# Fitting an antibody to a patch of acids, rings and bare backbone

How does an antibody grip a surface where acidic side chains, aromatic rings and a glycine-rich turn sit side by side? Acids need water or polar partners, rings favour cover, and exposed backbone takes hydrogen bonds only from certain directions. That is the problem posed by our target, a Halobacteriales protein called Halobacterial output domain-containing protein.

Target sequence: MSEMAESATRVVLSYDPAGIDEVSRFWVEDELGSDDVAEHLRDAHGTLAEGDAVEEFVSKGCGVPVSVTLRVERVDGGAEIGNETAINVRPWD

Starting antibody Fv: VH: QVQLQQPGAELVKPGASVKLSCKASGYDPDPPFTNWVKQRPGQGLEWIGNILPVNGETNYNERFKSKATLTVDTSSSTAYMQLSSLTSDDSAVYYCARAVSPMFDFEYWGQGTLVTVSA VL: EIVMTQAAPSVPVTPGESVSISCRSSKSLDHRYGLRFLYWFLQRPGQSPQLLIYRAKRRASGVPDRFSGSGSGTAFTLRISRVEAEDVGVYYCLQVYDGVLTFGAGTKLELK

A model of the two together, with the target as the first chain:
Amino acid sequence: MSEMAESATRVVLSYDPAGIDEVSRFWVEDELGSDDVAEHLRDAHGTLAEGDAVEEFVSKGCGVPVSVTLRVERVDGGAEIGNETAINVRPWD
Amino acid sequence: QVQLQQPGAELVKPGASVKLSCKASGYDPDPPFTNWVKQRPGQGLEWIGNILPVNGETNYNERFKSKATLTVDTSSSTAYMQLSSLTSDDSAVYYCARAVSPMFDFEYWGQGTLVTVSA
Amino acid sequence: EIVMTQAAPSVPVTPGESVSISCRSSKSLDHRYGLRFLYWFLQRPGQSPQLLIYRAKRRASGVPDRFSGSGSGTAFTLRISRVEAEDVGVYYCLQVYDGVLTFGAGTKLELK
């Protein structure tokens, strides 16, 4: 697999904090940084490109779902998303 | 750690109302939803509903919407459930339970309050 | 309306055996995060329920590694390897679908 072994080493995604209800923001942001969300993002997408928007659903507590739009800010390395691709989620700016 | 304190028992008459308390003690920043769960003797668990202390947001099991009313007093760190128009079907243990974060839902449970509805 | 089914009301076991307890939902829980909203609890006699597994496969703090969760879609399993006397009690699954939380009816684990 040496010829096509270029996986992304890191993907940076961002969200607009103003799009999250202030009351639940702490829980939503904690969930967005979790290993569960990182695993889901790696499993759900074979490739990601800068400027893509993806929807992520997180819990704001007790499984109550909240939808958050994530924008792909940067992809380091190749374009393919693999099991070892680092996932960073951060607020805009 | 958070501990949830509930009174042990309430004896009430049919047709009356009762207000059950669930007091959080210990370090409790940004408390998450408090859930209420019913268990009749020898039977399984039923989710009644939950309440978010910071803004009073509630979610109810449709079966309990006319029976239960959830409130919170943030100054005393106490959640309440009022049960109205009590019948023998309401005789049960009522638990409160809380998540610490979305990753650890239902981590802390009170010891339960036994409500006995007796004529 | 979601119905959660635990088909076995009780399961007898001998200490040291491994056992699996099943939970099925009437609808797929593979909404975008369905696997994340399936929980397992143990209620020992005379005690409050205790969280064992959250999000289908994650072990709660302090829970021995002989407990494991798996499954997706409509079918979920709690496995207990090397059952011990302290594992006696009733096991409940819990799911969230569209903001509604539903418990299964429970499966009682009994020693022989």

All structures and binding effects here are computed predictions, not measurements. HC and LC mark the antibody's heavy and light chains, and residues without either prefix belong to the target. Numbering is sequential along each chain. Each round alters the template, meaning the best design so far.

## 1. HC M103P

HC Met103, in CDR-H3, only grazes Glu31 and Ser34. With proline there, does the antibody hold on any differently?

Yes, it is predicted to hold on better, and this becomes the template. The proline just brushes Glu31, while neighbouring HC Pro102 gains contact with Asp30. Proline restricts the backbone, so the benefit may come from shaping the loop.

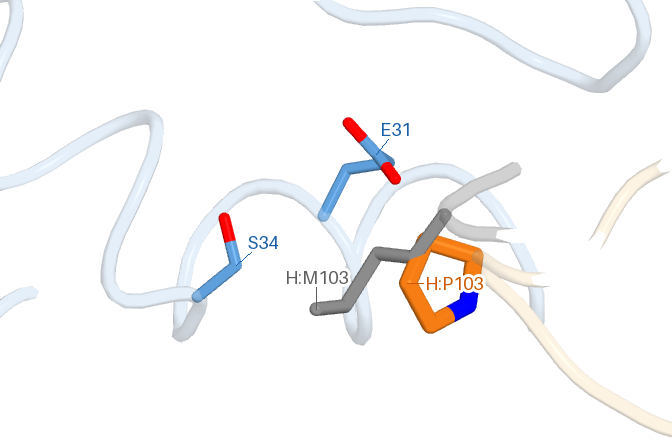
HC M103P near Glu31 and Ser34, with the old side chain gray, the new one orange and target residues blue. Only one of the repeated predictions is pictured each time, with dashes for its possible hydrogen bonds; the text counts only contacts that most of the models share.

## 2. LC V96Q

LC Val96, in CDR-L3, rests against Gly63. Is binding stronger or weaker with glutamine?

Neither: the prediction is about equal, and the template stays. Glutamine meets Cys62 and hydrogen-bonds to the Gly63 backbone, but LC Arg32 loses contact with Phe57. That loss, or the cost of stripping water from an amide, may offset the new bond.

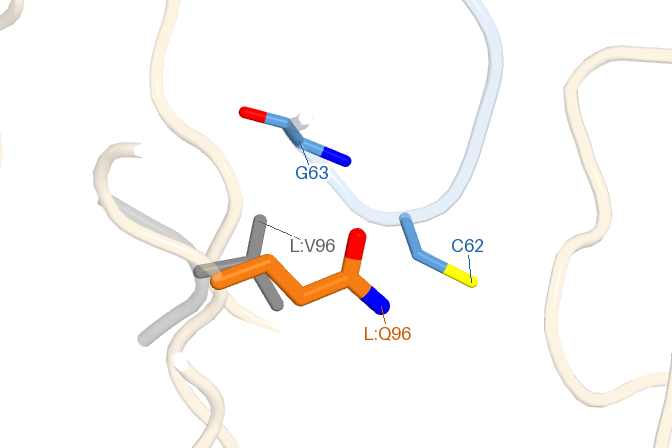
LC V96Q beside Cys62 and Gly63.

## 3. HC P102T

HC Pro102, in CDR-H3, nestles against Phe26, Trp27 and Asp30. Does threonine leave binding better or worse?

Worse, by prediction, so proline stays. Threonine keeps Trp27 and reaches Glu31 but gives up Phe26 and Asp30, and LC Arg32 again leaves Phe57. Proline's rigid ring probably suits these aromatic faces better than a small polar side chain does.

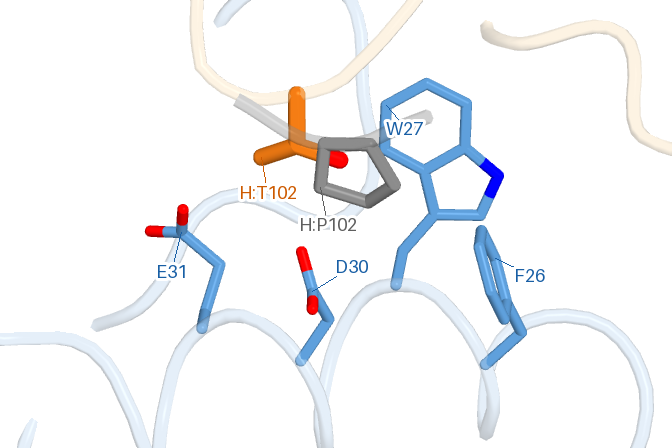
HC P102T with Phe26, Trp27, Asp30 and Glu31.

## 4. LC R58L and LC G99L

LC Arg58, in CDR-L2, forms salt bridges with Asp36 and Glu39. LC Gly99, in CDR-L3, shares a backbone hydrogen bond with Gly63. Does leucine at both positions weaken or strengthen the association?

It weakens the predicted association greatly, and the pair is dropped. No reliable bound structure emerges. Lost charge pairing and crowding at the glycine are both plausible causes, and this round cannot separate them.

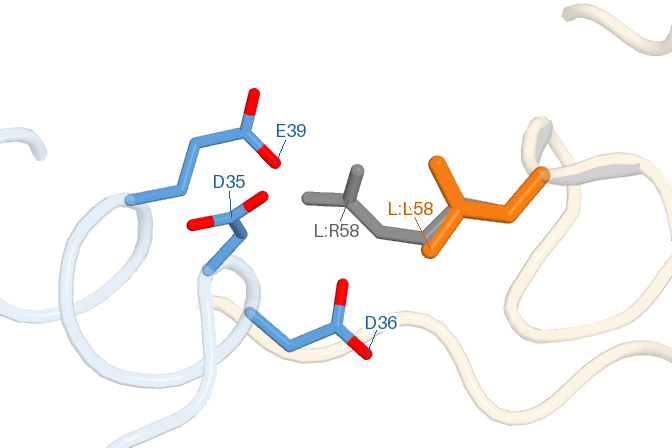
LC R58L laid onto the earlier design's pose, near Asp35, Asp36 and Glu39.

## 5. HC D105K

HC Asp105, in CDR-H3, touches Cys62 and hydrogen-bonds to its backbone. Does lysine favour or disfavour binding?

It strongly disfavours computed binding, so aspartate stays. The variant cannot be placed on the target with confidence. Aspartate can accept a hydrogen bond from a backbone NH, which the longer, positive lysine side chain cannot do. That local fit probably outweighs any attraction to the target's acids.

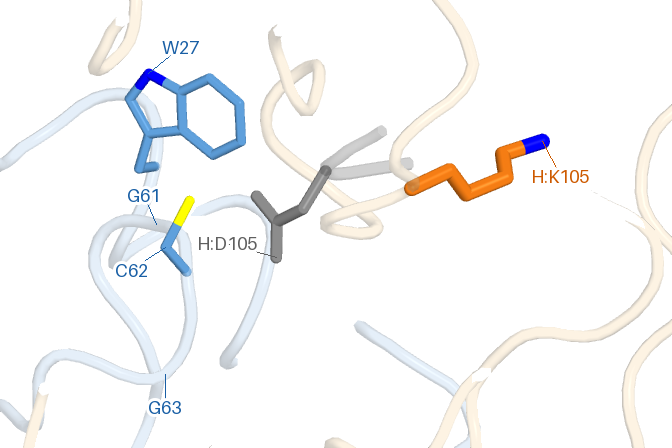
HC D105K laid onto the earlier design's pose, near Trp27, Gly61, Cys62 and Gly63.

## 6. LC F37N

LC Phe37, in CDR-L1, lies against Ser59 and Gly63. Is asparagine positive, negative or null for affinity?

Most likely null, says the prediction, and the template is unchanged. Asparagine finds no lasting contact and LC Arg58 loses its bridge to Glu39, while HC Ala99 picks up Trp27. Either the lost contacts matter little or the gain compensates.

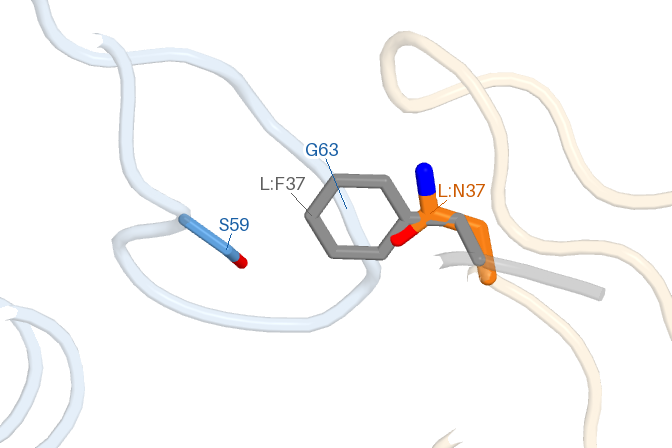
LC F37N beside Ser59 and Gly63.

## 7. LC R58H and LC V96A

LC Arg58 pairs with Asp36 and Glu39, and LC Val96 touches Gly63. Do histidine and alanine, respectively, change the antibody's hold?

Yes, the modelled hold improves, and both join the template. Histidine hydrogen-bonds to Asp36, while alanine only skims Cys62 and Gly63. Elsewhere, HC Ala99 meets Trp27, HC Phe106 meets Cys62, and LC Arg32 gains a backbone hydrogen bond to His40. Smaller side chains may let the loops settle closer, though neither substitution can take the credit alone.

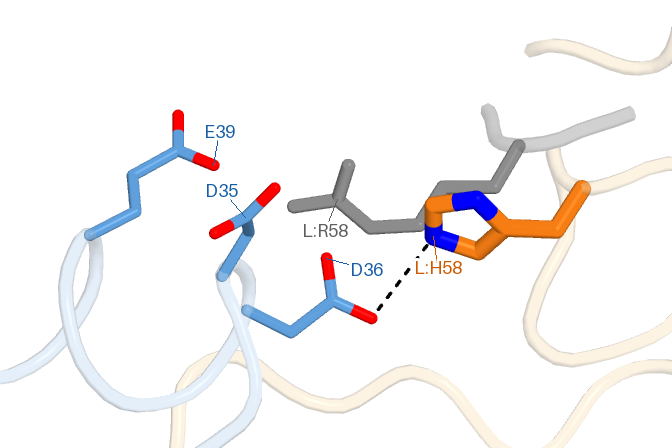
LC R58H with Asp35, Asp36 and Glu39.

## 8. LC Y33F and LC G99P

LC Tyr33, in CDR-L1, leans on Phe57 and makes a backbone hydrogen bond to His40. LC Gly99 bonds to the Gly63 backbone. With phenylalanine and proline in their places, is binding stronger or weaker?

Far weaker, as computed, and neither is kept. There is no trustworthy pose to inspect. Proline lacks a backbone NH and cannot adopt many glycine conformations. Since round 4 also replaces LC Gly99, suspicion falls there, but neither round isolates it.

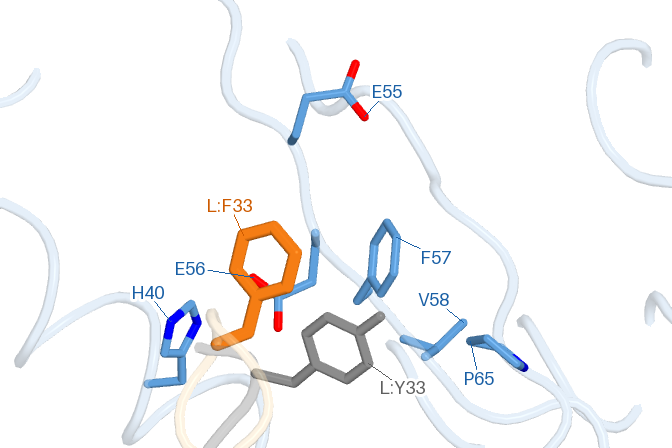
LC Y33F among His40, Glu56, Phe57 and Pro65.

## 9. LC R32L and LC G34A

In CDR-L1, LC Arg32 contacts Phe57 and has a backbone hydrogen bond to His40, which LC Gly34 hardly reaches. Do leucine and alanine leave binding better or worse?

Better, by prediction, and both are carried forward. Leucine only brushes His40 and Phe57, but alanine settles against Val37 and His40. Its methyl group may fill a small gap along the helix, although removing the arginine could also contribute.

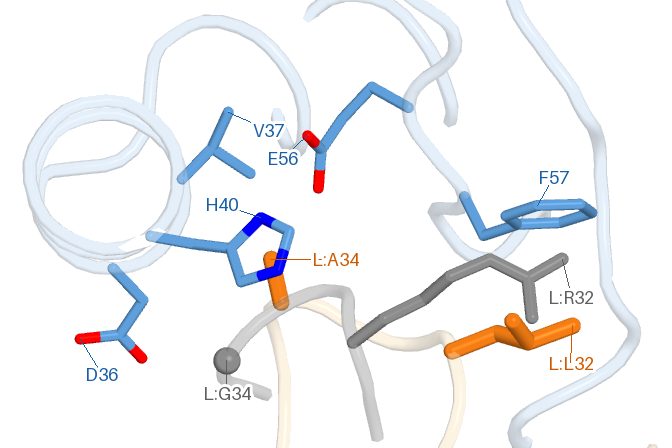
LC G34A and LC R32L with Asp36, Val37, His40, Glu56 and Phe57.

## 10. HC N55M

HC Asn55, in CDR-H2, makes glancing contact with Val23. Does methionine weaken or strengthen the association?

It is predicted to do neither, so asparagine stays. Methionine does lie against Val23, but this hydrophobic contact may only repay the cost of holding a flexible side chain still.

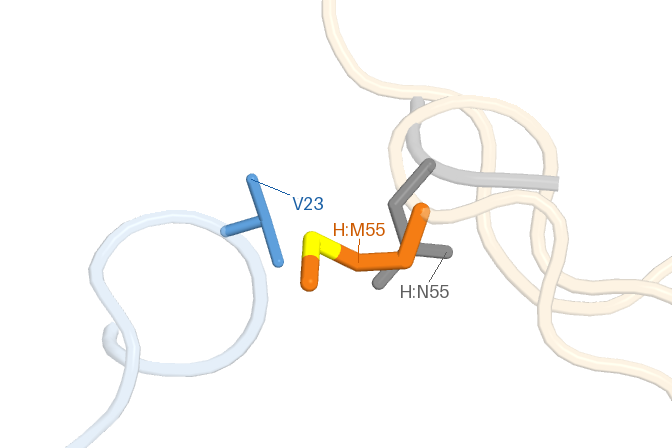
HC N55M beside Val23.

## 11. HC P103K

HC Pro103 now lightly touches Trp27 and Asp30. Does lysine here favour or disfavour binding?

It heavily disfavours predicted binding, and proline remains. Lysine grazes Asp30 without forming a salt bridge, and LC Leu35 loses contact with Val37. These small changes hardly explain so large a drop. With proline ahead of both methionine and lysine, loop shape is a reasonable guess.

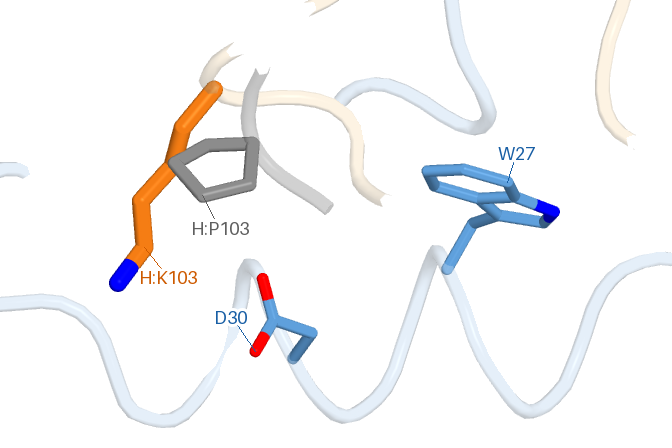
HC P103K near Trp27 and Asp30.

## 12. LC Y33I

In the current template, LC Tyr33 sits against Phe57 and Pro65. Is isoleucine positive, negative or null for affinity?

The expected effect is null, so tyrosine stays. Isoleucine only skims Phe57, Gly63 and Pro65, while LC Ala34 gains a backbone-to-backbone hydrogen bond with Phe57. That bond may make up for the looser packing.

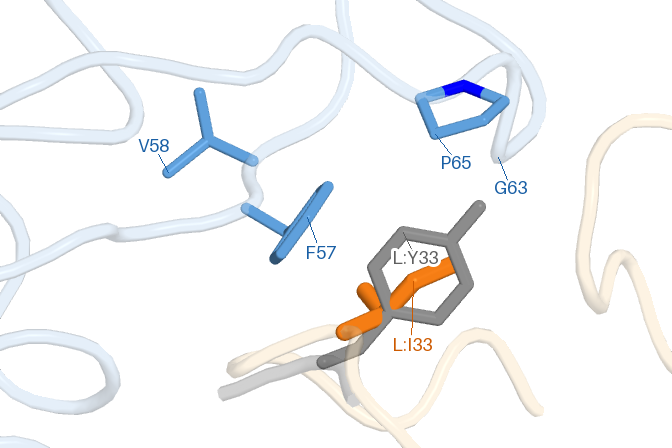
LC Y33I with Phe57, Val58, Gly63 and Pro65.

## 13. HC P31R

HC Pro31, in CDR-H1, has no consistent contact with the target. If arginine goes in, does the antibody hold on differently?

Yes, its predicted hold is better, and arginine enters the template. It lies against Phe26, with no salt bridge in evidence. Arginine's long stem and flat, positive tip both suit aromatic rings, which may explain the gain.

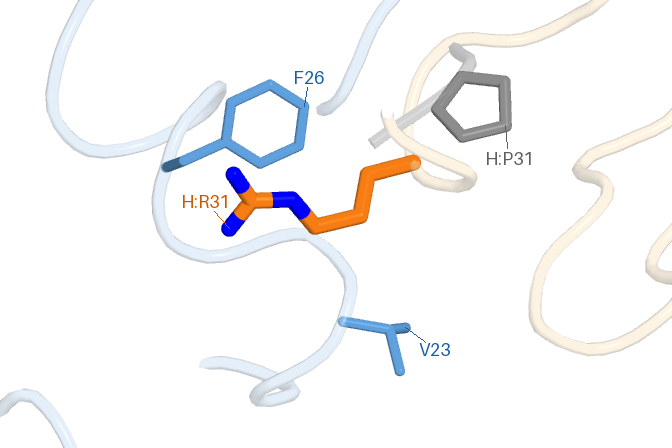
HC P31R near Val23 and Phe26.

## 14. HC R31L and LC H58Y

HC Arg31 contacts Phe26, while LC His58 touches and hydrogen-bonds to Asp36. Is binding stronger or weaker with leucine and tyrosine?

Weaker, as modelled, so the template stands. Tyrosine preserves both interactions with Asp36, whereas leucine has no stable partner. Losing Phe26 is the likelier cause, though a cost from the bulkier tyrosine cannot be excluded.

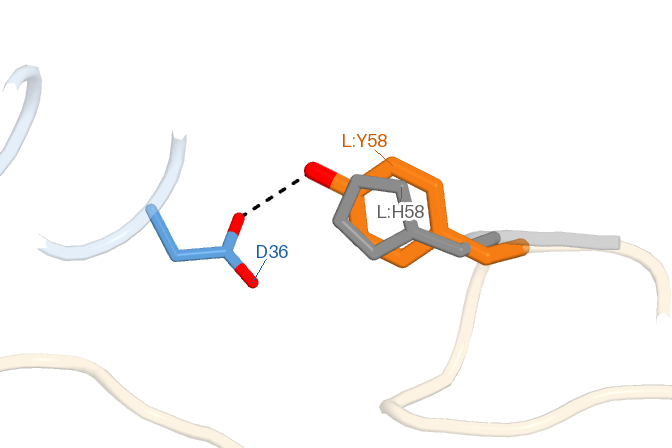
LC H58Y beside Asp36.

## 15. HC E57Q and LC A34Y

HC Glu57, in CDR-H2, forms a salt bridge with Lys60, and LC Ala34 fits against Val37 and His40. Do glutamine and tyrosine leave binding better or worse?

Much worse, by prediction, and both are discarded. Glutamine scarcely reaches Lys60, and tyrosine keeps His40 but loses Val37. LC Leu35 also leaves Glu31, although LC Arg55 gains a bridge to Asp36. The neutralised charge, an oversized ring or both could be responsible.

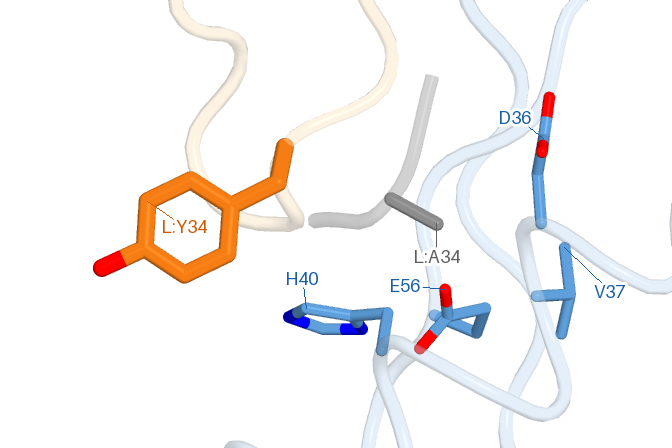
LC A34Y with Asp36, Val37, His40 and Glu56.

## What this target wants

The best design is the template from round 13, carrying HC P31R and M103P with LC R32L, G34A, R58H and V96A. It is predicted to bind far better than the start, with a confidently modelled interface.

Final sequence: VH: QVQLQQPGAELVKPGASVKLSCKASGYDPDRPFTNWVKQRPGQGLEWIGNILPVNGETNYNERFKSKATLTVDTSSSTAYMQLSSLTSDDSAVYYCARAVSPPFDFEYWGQGTLVTVSA VL: EIVMTQAAPSVPVTPGESVSISCRSSKSLDHLYALRFLYWFLQRPGQSPQLLIYRAKHRASGVPDRFSGSGSGTAFTLRISRVEAEDVGVYYCLQAYDGVLTFGAGTKLELK

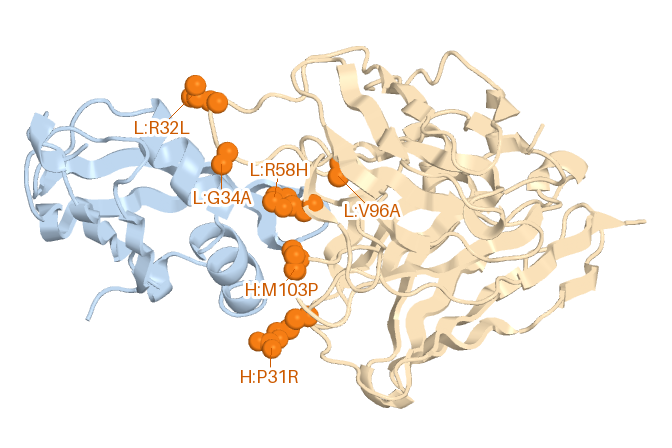
The whole final complex, with the target pale blue, the antibody pale orange and side chains that differ from the start as orange spheres.

Around Phe26 and Trp27, the predictions favour close cover from HC Arg31 and HC Pro102, with HC Pro103 probably bracing the loop. Along the helix bearing Asp36, Val37 and His40, they favour a small LC Ala34 and a hydrogen-bonding LC His58, though each arrives with a partner substitution.

The turn from Lys60 to Val64 appears to need precise polar partners: HC Asp105 for the Cys62 backbone, LC Gly99 for Gly63 and HC Glu57 for Lys60, the last two tested only in pairs. The rings of HC Phe33 and HC Phe106 cover this turn, while LC Arg55 and LC Lys57 pair with Glu31 and Glu39 elsewhere. None of those four is varied.

Predicted binding tolerates the single substitutions tried at HC 55 and LC 33, 37 and 96, so an extra contact is no guarantee of a gain. The predictions argue against threonine at HC 102 and lysine at HC 103 or 105, and less directly against bulk at LC 34 or 99. Even on this acidic target, they favour added positive charge only where the side chain fits its immediate neighbours.